# Shaping a minibinder for a Bacteroidota response regulator

Our target is a response regulator transcription factor from Bacteroidota.

Target sequence: MNEPQITVALADDHTILREGLIRIISNFPGVVVVADANDGKALVDRIGKLETLPDIVLIDVNMPTMDGYTTARELKRRWPELRILALSMYEHEENIIKMLRSGANGYVLKNIKPAELQNAIRHLKYNEFYYSDIVTGRLLNMVYQEEDTEPLTDRELEFLKYCCMEKTYKEIAELMHLSPRTIDGYRDALFKKLNITSRVGLAIFAIRIGAHVV

Starting binder sequence: MSEAELRARAYRDLIDRLRRRKARLEDRIARNGGSDQAETDAVLVQVLDYLIAKTERELEAAERAQ

In silico complex, binder last:
Amino acid sequence: MNEPQITVALADDHTILREGLIRIISNFPGVVVVADANDGKALVDRIGKLETLPDIVLIDVNMPTMDGYTTARELKRRWPELRILALSMYEHEENIIKMLRSGANGYVLKNIKPAELQNAIRHLKYNEFYYSDIVTGRLLNMVYQEEDTEPLTDRELEFLKYCCMEKTYKEIAELMHLSPRTIDGYRDALFKKLNITSRVGLAIFAIRIGAHVV
Amino acid sequence: MSEAELRARAYRDLIDRLRRRKARLEDRIARNGGSDQAETDAVLVQVLDYLIAKTERELEAAERAQ
């Protein structure tokens, strides 16, 4: 069974990292790198000279001269249908929001494993958006902090993380240096606060907000 | 209740919660249209739509496993 070839262009100002990314991406089945550049201006110019637009454009957020935000805006101004995947060392909500407002269709961290990068590229070929669990968790936590509902405390987040593991509530209490009665209190308060009725529900919620990776 | 049934219920509850938060952001966009906050809220609505769709697929898979 043959799938269509996915074409990728990328910009990253660090030559060794850019060459390494090209090598990794070129080893993905059905994926080819058709252009690369060391800054956003050069990338825009090179894409404009291609006979056909690339399917996916990977942009380093922190490029000198023409940064990733400006590059994304220019690409979308010229070619609104281009799908842009941001690569960044930054996981702060402000950076993520700014890049998405600039037109990026996805955002992943530079420490991404090759298998997830492959999945992101394939997903964006066929779907308008891709967000990693870390990114969605950061943004969803931002939404919770702006609501009338009290934000989750660090201890509540720690409890939720352990709910994703094969540990009893007694074991969680031991890990957190709390009594089992106190852990029962966290569980019951979170059930009410989040309108959740089971530990499975707490675990799924924790995964969605990215607590399981913290 | 089976693990599949518990998972499906958890997915339905999560979808409902995400939809309620989306509706609140949409109301805020309507009140604050054209502002920096409204543009940020629009991105958050887009992310919530992504999460809802992903969770709906997971719900469908859990329901098929029943």
């Amino acid at each position: 069974m043959n799938e269509p070839q996915i074409t990728v262009a990328l910009a990253d100002d660090h030559t060794i990292l850019r060459e390494g990314l090209i090598r990794i991406i070129s080893n993905f089945p059905g994926v080819v790198v058709v252009a690369d550049a060391n800054d956003g201006k050069a990338l825009v110019d090179r894409i404009g000279k291609l006979e056909t637009l690339p399917d996916i454009v990977l942009i380093d957020v922190n490029m000198p001269t023409m940064d990733g935000y400006t590059t994304a805006r220019e690409l979308k101004r010229r070619w609104p249908e281009l799908r842009i995947l941001a690569l960044s060392m930054y996981e702060h909500e402000e950076n993520i929001i700014k890049m998405l407002r600039s037109g990026a269709n996805g955002y992943v961290l530079k420490n991404i494993k090759p298998a997830e990068l492959q999945n992101a590229i394939r997903h964006l070929k066929y779907n308008e958006f891709y967000y990693s669990d870390i990114v969605t968790g950061r943004l969803l936590n931002m939404v919770y902090q702006e609501e009338d509902t009290e934000p989750l405390t660090d201890r509540e987040l720690e409890f939720l993380k352990y709910c994703c593991m094969e540990k009893t509530y007694k074991e969680i209490a031991e890990l957190m240096h709390l009594s089992p009665r106190t852990i029962d209190g966290y569980r019951d308060a979170l059930f009410k606060k989040l309108n959740i009725t089971s530990r499975v529900g707490l675990a799924i919620f924790a995964i969605r907000i990215g607590a399981h990776v913290v | 209740m089976s693990e599949a049934e518990l998972r499906a219920r958890a997915y339905r509850d999560l979808i409902d919660r995400l939809r309620r938060r989306k509706a609140r952001l949409e109301d805020r966009i309507a009140r604050n249209g054209g502002s920096d906050q409204a543009e940020t809220d629009a991105v958050l609505v887009q992310v919530l739509d992504y999460l809802i769709a992903k969770t709906e697929r997971e719900l469908e898979a859990a329901e098929r496993a029943q």

Every structure and outcome here is computed, so each verdict is a prediction that no experiment has checked.

## Trial 1: Arg21Lys and Arg24His

We begin in the binder's first helix with Arg21Lys and Arg24His. Both arginines form salt bridges with the target's Glu147, and Arg21 also lies against its Val143 and Tyr144.

Once these mutations are introduced, the predicted interaction stays about the same, so we keep the starting design. Lys21 retains only the Val143 contact, and His24 has no lasting partner. The two salt bridges appear dispensable here.

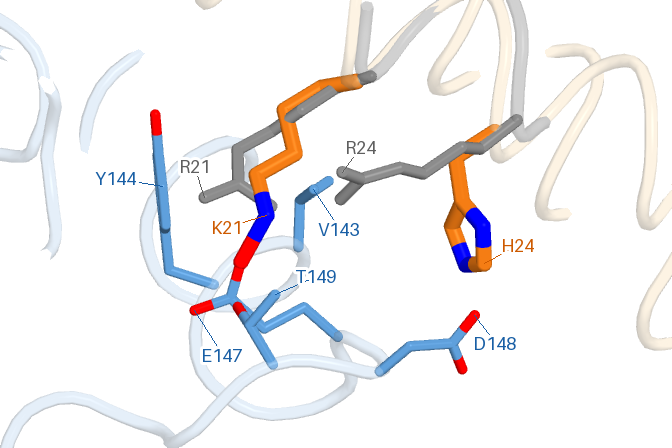
Arg21Lys and Arg24His beside target Val143, Tyr144 and Glu147, with old side chains in gray, new ones in orange and target residues in blue. Here and below, any dashes link polar atoms that lie close in one sampled model; the text counts only contacts that most of the models share.

## Trial 2: Asp36Glu and Glu58Ile

Now take the second helix, with Asp36Glu and Glu58Ile. Each original acid pairs with a target arginine, Asp36 with Arg101 and Glu58 with Arg208.

Under this variant, interaction with the target is predicted to be disfavored, and we drop it. Glu36 keeps its salt bridge, but Ile58 only grazes the target's His212. The binder shifts, trading its first-helix contacts with target Leu194, Ile204 and Arg208 for new ones. Losing the charge at 58 may be what unsettles it.

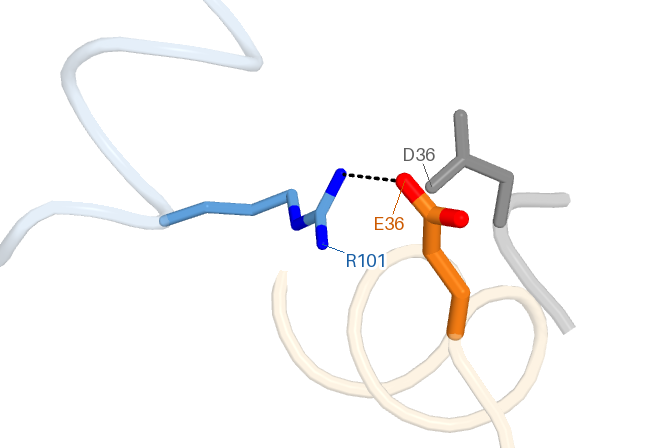
Asp36Glu beside the target's Arg101.

## Trial 3: Arg9Asn, Ala10Leu and Arg21His

These mutations all sit in the first helix. Arg9 brushes the target's Thr197, Ala10 brushes its Gly201 and Ile204, and Arg21 meets its Val143, Tyr144 and Glu147.

Together they likely leave complex formation about where it was, and none is kept. Asn9 loses touch, Leu10 fills in against Gly201 and Ile204, and His21 keeps all three neighbors without the salt bridge. Gains and losses may simply cancel.

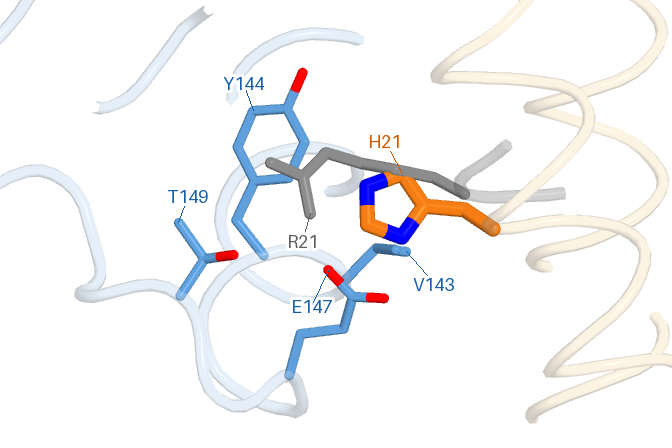
Arg21His with target Val143, Tyr144, Glu147 and Thr149.

## Trial 4: Arg21Lys and Val47Phe

Here we pair Arg21Lys with Val47Phe. Arg21 still pairs with the target's Glu147, while Val47, midway along the second helix, rests on target Tyr131 and Leu139.

With both in place, the predicted interaction strengthens, and this becomes the best design so far. Lys21 holds the arginine's contacts, salt bridge included. Phe47 keeps the valine's neighbors and also reaches target Thr136 and Leu140. A broad ring plausibly covers this largely nonpolar patch better, though we cannot separate the two mutations.

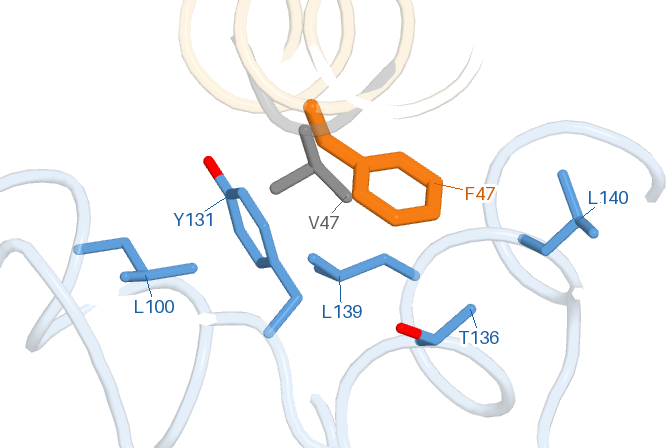
Val47Phe among target Leu100, Tyr131, Thr136, Leu139 and Leu140.

## Trial 5: Arg24Tyr and Leu44Tyr

Next come Arg24Tyr and Leu44Tyr, one in each helix. Arg24 leans on the target's Glu147, and Leu44 nestles among its Ile97, Leu139, Met142 and Val143.

We expect this variant to disfavor the interaction, so we set it aside. Tyr24 only skims target Glu146, and Tyr44 loses Leu139. A flat ring with a polar tip may fit this hydrophobic cluster less well than a branched leucine.

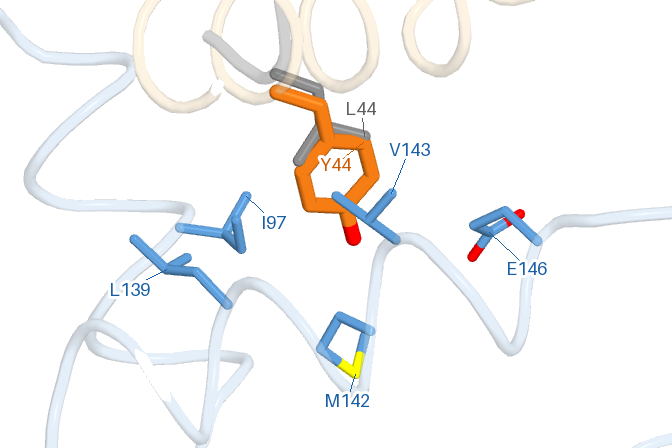
Leu44Tyr with target Ile97, Leu139, Met142, Val143 and Glu146.

## Trial 6: Tyr11Val, Leu25Ile and Glu58Ala

In the first helix, Tyr11Val replaces a ring lying on the target's Ile204, and Leu25Ile changes a residue with no regular partner. In the second, Glu58Ala replaces the acid paired with target Arg208.

This combination likely disfavors complex formation and is not carried forward. None of the new side chains holds a contact. Valine seems too short to reach Ile204, and alanine cannot form a salt bridge, so either loss could matter.

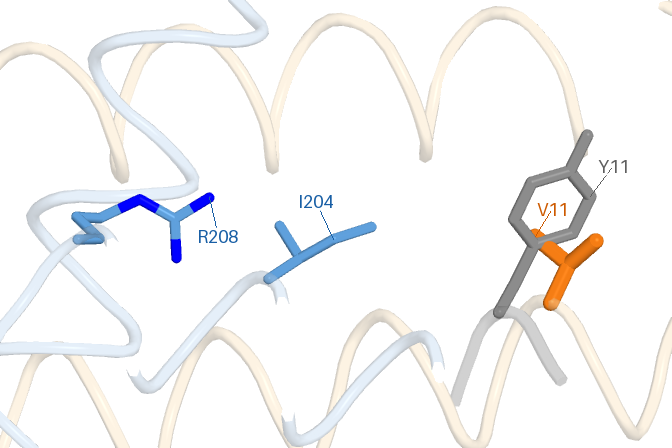
Tyr11Val near target Ile204 and Arg208.

## Trial 7: Leu6Tyr and Lys54Leu

Consider Leu6Tyr and Lys54Leu. Leu6, early in the first helix, just reaches the target's Val200. Lys54, in the second, sits near another positive charge, target Arg208.

Once they are introduced, the modelled interaction weakens, and we discard both. Yet Tyr6 meets Val200 and hydrogen bonds to target Ser198, while Leu54 lies against Arg208 without the repulsion. The binder's Leu51 does lose target Leu140, but the contacts offer no clear explanation.

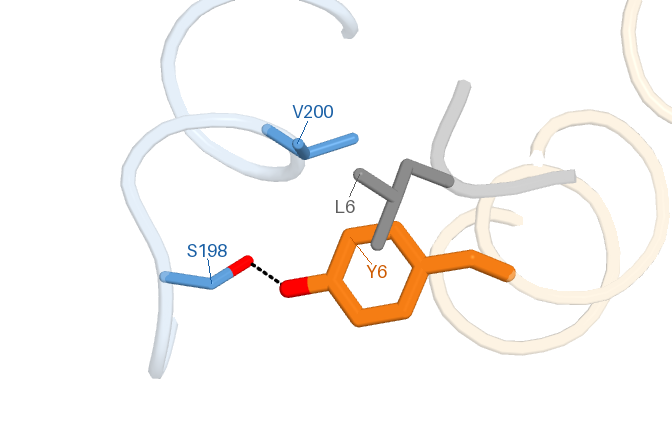
Leu6Tyr beside target Ser198 and Val200.

## Trial 8: Asp13Leu, Thr40Asp and Tyr50Leu

We turn to Asp13Leu in the first helix, with Thr40Asp and Tyr50Leu in the second. Asp13 grazes the target's Thr197, Thr40 rests on its Ile97, and Tyr50 on its Tyr131.

Under this variant, predicted interaction is disfavored, so the best design so far stands. Leu13 finds no partner, Asp40 adds a salt bridge to target Arg101, and Leu50 touches target Phe129 and Tyr131. Placing a charge against Ile97, or giving up the ring at 50, might outweigh that new bridge.

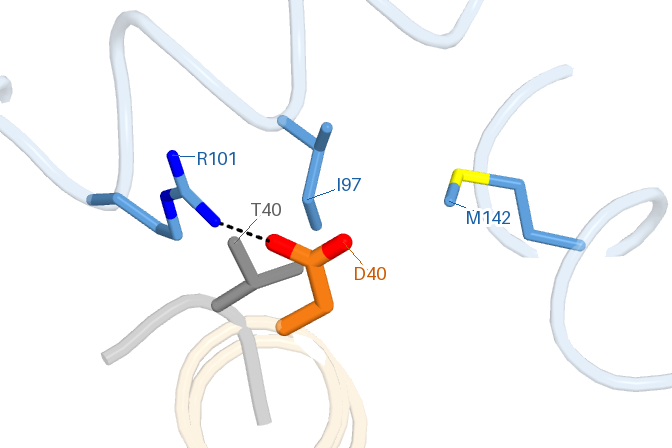
Thr40Asp with target Ile97, Arg101 and Met142.

## Trial 9: Arg9Gln and Arg17Thr

Back in the first helix, we try Arg9Gln and Arg17Thr. Arg9 has no steady partner. Arg17 contacts the target's Tyr144 and Asn195 and hydrogen bonds to Tyr144 and the backbone of Lys193 and Leu194.

The pair likely favors complex formation, and we carry both forward. Gln9 stays free, while Thr17 rests against Tyr144 and hydrogen bonds to Asn195. The binder's Asp13 now bonds to target Thr197, and its Leu6 settles on target Val200. Perhaps the smaller side chains let this helix seat more comfortably.

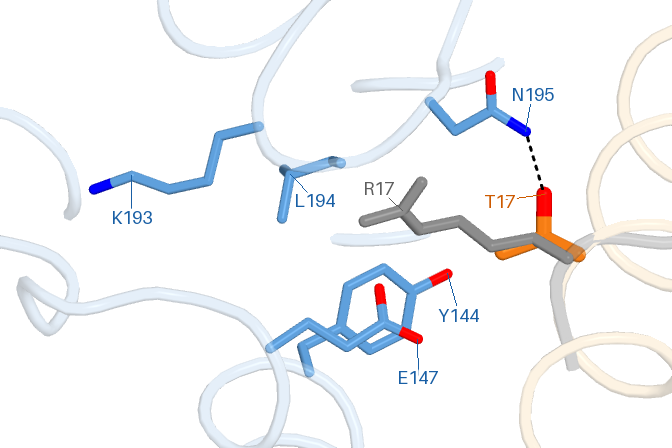
Arg17Thr among target Tyr144, Glu147, Lys193, Leu194 and Asn195.

## Trial 10: Leu6Gln and Leu25Tyr

Leu6Gln and Leu25Tyr lie toward opposite ends of the first helix. Leu6 sits against the target's Val200, and Leu25 brushes its Glu146.

With these introduced, the computed interaction persists essentially unaltered, and we keep neither. Gln6 only grazes Val200. Tyr25 reaches target Val143 and Glu146, but the binder's Leu44 loses Val143, so we may just be exchanging one contact for another.

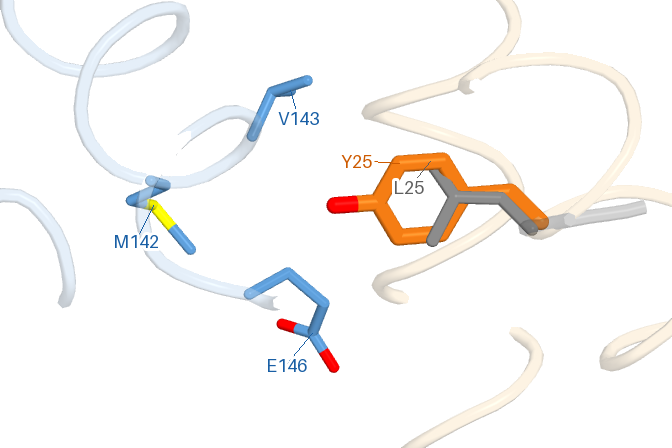
Leu25Tyr beside target Met142, Val143 and Glu146.

## Trial 11: Asp13Ser and Leu18Arg

Staying in this helix, we make Asp13Ser and Leu18Arg. Asp13 hydrogen bonds to the target's Thr197, and Leu18 lightly touches its Leu140.

Under this variant, interaction is predicted to be strongly disfavored, and we drop it. Ser13 loses the bond, and Arg18 only skims target Leu140, Ile209 and Gly210. The binder moves, giving up its hold on target Val200 and Ile204. A positive charge between Leu140 and the target's Arg208 could be poorly tolerated, though the lost bond may also contribute.

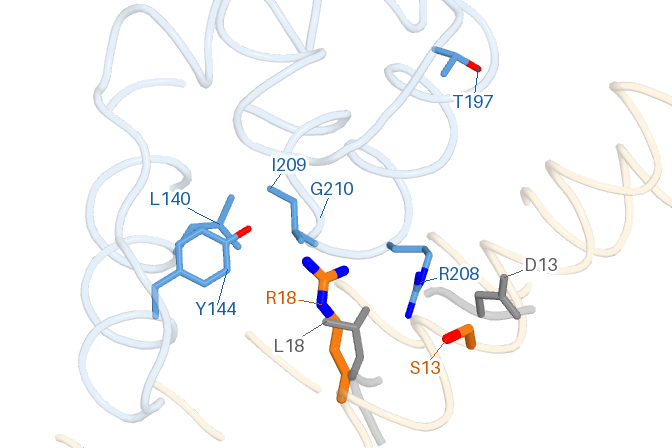
Leu18Arg and Asp13Ser with target Leu140, Thr197, Arg208, Ile209 and Gly210.

## Trial 12: Arg24Glu and Thr40Ser

Arg24Glu reverses a first-helix charge that pairs with the target's Glu147. Thr40Ser trims a second-helix residue resting on target Ile97.

These mutations likely leave complex formation largely unaffected, and neither is retained. Glu24 has no partner, and the binder's Lys21 and Arg28 lose their salt bridges too, again suggesting that those pairings add little. Ser40 makes only light contact, but binder Val43 and Leu44 move onto Ile97, perhaps compensating.

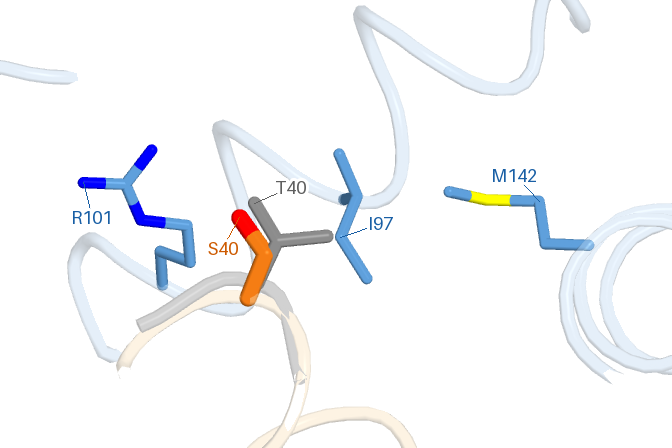
Thr40Ser near target Ile97, Arg101 and Met142.

## Trial 13: Asp36Ser and Glu39Ala

At the start of the second helix, Asp36Ser and Glu39Ala replace two acids that both form salt bridges with the target's Arg101.

Once they are introduced, the predicted interaction hardly changes, so we stay with the best design so far. Ser36 hydrogen bonds to Arg101, and Ala39 still lies against it. Apparently this arginine can be accommodated without an opposite charge.

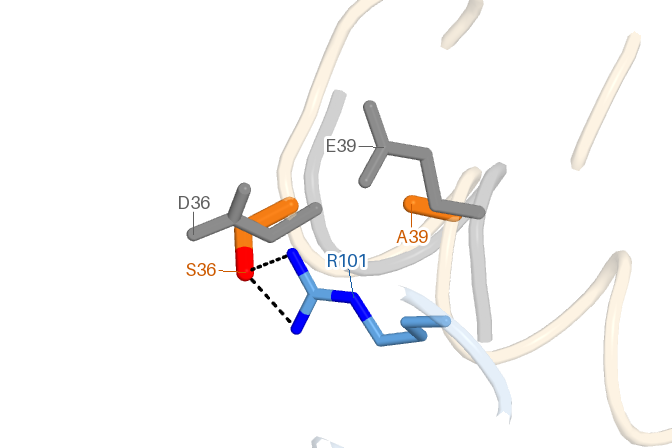
Asp36Ser and Glu39Ala beside the target's Arg101.

## Trial 14: Lys21Arg and Gln46Arg

Now we try Lys21Arg and Gln46Arg. Lys21, in the first helix, touches the target's Val143 and Tyr144 and pairs with its Glu147. Gln46, in the second, leans on target Phe129.

We expect interaction to be about the same under this variant, and we leave it behind. Arg21 keeps Val143 and Tyr144 but bonds instead to target Asp148 and Thr149, while Arg46 keeps Phe129. The preserved packing may matter more than which polar partner is reached.

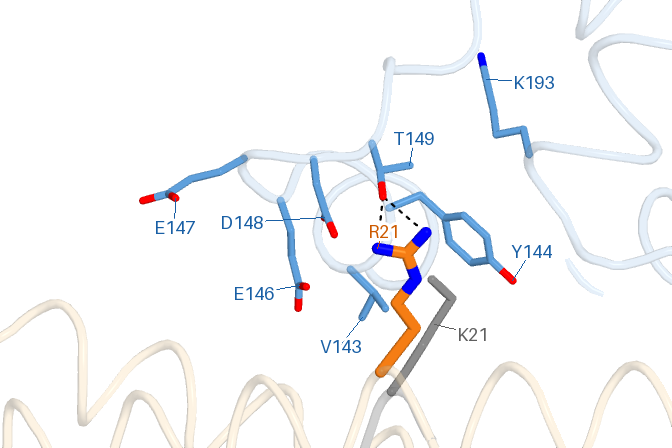
Lys21Arg with target Val143, Tyr144, Glu147, Asp148 and Thr149.

## Trial 15: Leu6Gln, Leu18Tyr and Leu51Met

Here three leucines change, through Leu6Gln and Leu18Tyr in the first helix and Leu51Met in the second. Leu6 rests on the target's Val200. Leu18 grazes target Leu140, which Leu51 meets more fully.

This set likely favors complex formation, giving us a new best design so far. Gln6 keeps Val200. Tyr18 lies against Leu140 and hydrogen bonds to target Arg208, while Met51 reaches target Thr136 and Arg208. A hydroxyl-tipped ring and a flexible methionine may suit this boundary between nonpolar and charged surface, though no single mutation can take the credit.

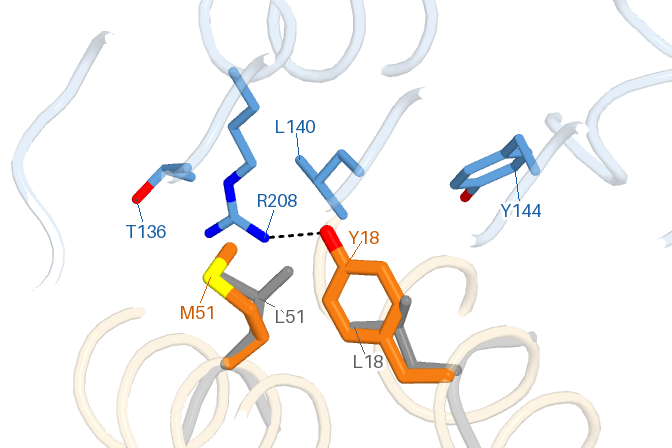
Leu51Met and Leu18Tyr among target Thr136, Leu140, Tyr144 and Arg208.

## Trial 16: Arg7Gln, Leu14Arg and Phe47Ile

Take Arg7Gln and Leu14Arg in the first helix, with Phe47Ile in the second. Arg7 brushes the target's Val200, Leu14 sits on its Ile204, and Phe47 spans its Tyr131, Thr136, Leu139 and Leu140.

Once these are introduced, the predicted interaction weakens, and we reject the set. Gln7 and Arg14 hold no contacts, and Ile47 keeps only Tyr131 and Leu139, as valine did. Binder Tyr50 gains contacts, but the first helix lets go of Val200 and Ile204. Poorer hydrophobic coverage by both helices is a plausible cause.

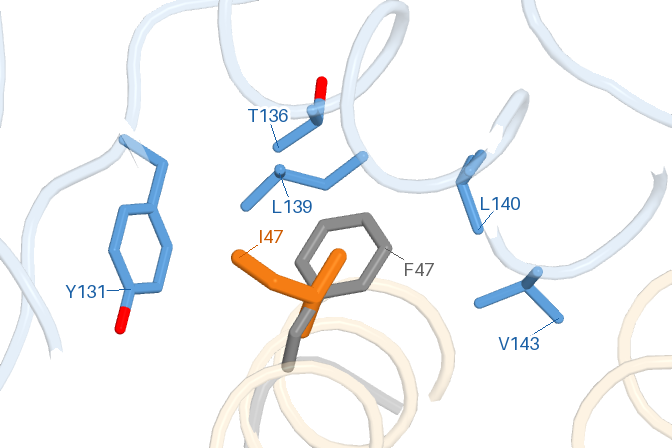
Phe47Ile with target Tyr131, Thr136, Leu139, Leu140 and Val143.

## Trial 17: Asp36Glu and Thr40Ile

Asp36Glu and Thr40Ile both sit early in the second helix, where Asp36 pairs with the target's Arg101 and Thr40 touches its Ile97.

Under this variant, predicted interaction is essentially unaffected, and we keep neither mutation. Glu36 preserves the salt bridge. Ile40 contacts both Ile97 and Arg101, while binder Glu39 loses its packing against Arg101, which may make this an even trade.

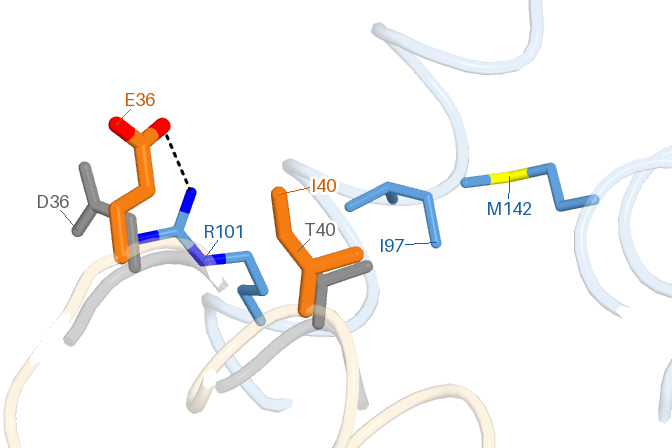
Thr40Ile and Asp36Glu with target Ile97, Arg101 and Met142.

## What this target wants from a binder

The best design overall comes from trial 15 and carries Leu6Gln, Arg9Gln, Arg17Thr, Leu18Tyr, Arg21Lys, Val47Phe and Leu51Met. It is predicted to bind far better than the start, with a confidently modelled interface.

Final binder sequence: MSEAEQRAQAYRDLIDTYRRKKARLEDRIARNGGSDQAETDAVLVQFLDYMIAKTERELEAAERAQ

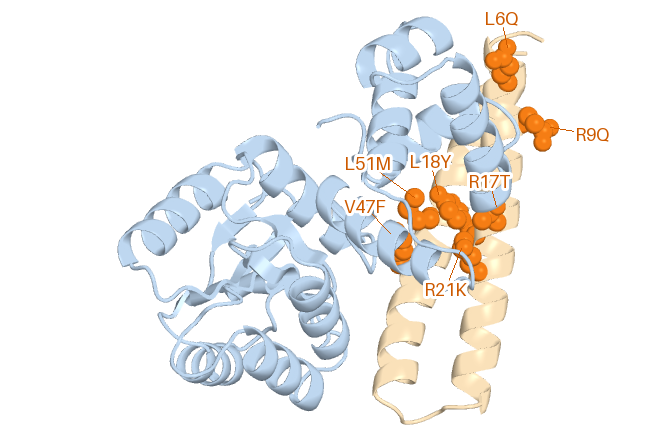
The whole final complex, with the target in pale blue, the binder in pale orange and side chains that differ from the start as orange spheres.

Because the mutations come in groups, our lessons about single positions are inferences. The predictions favor a hydrophobic center, with phenylalanine at binder position 47 covering target Tyr131, Thr136, Leu139 and Leu140, and leucine at 44 against target Val143. They also favor keeping binder Tyr11 and Leu14 on target Ile204.

Around the target's Arg208, the preferred binder offers tyrosine at 18, methionine at 51 and an acid at 58. Small polar residues, Asp13 and Thr17, suit the target loop holding Asn195 and Thr197. Binder positions 21, 36 and 39 look more forgiving, as their salt bridges can go at little predicted cost.

Finally, the predictions favor avoiding arginine at binder positions 14 and 18, tyrosine at 44, smaller side chains at 11 and 47, and any loss of the acid at 58.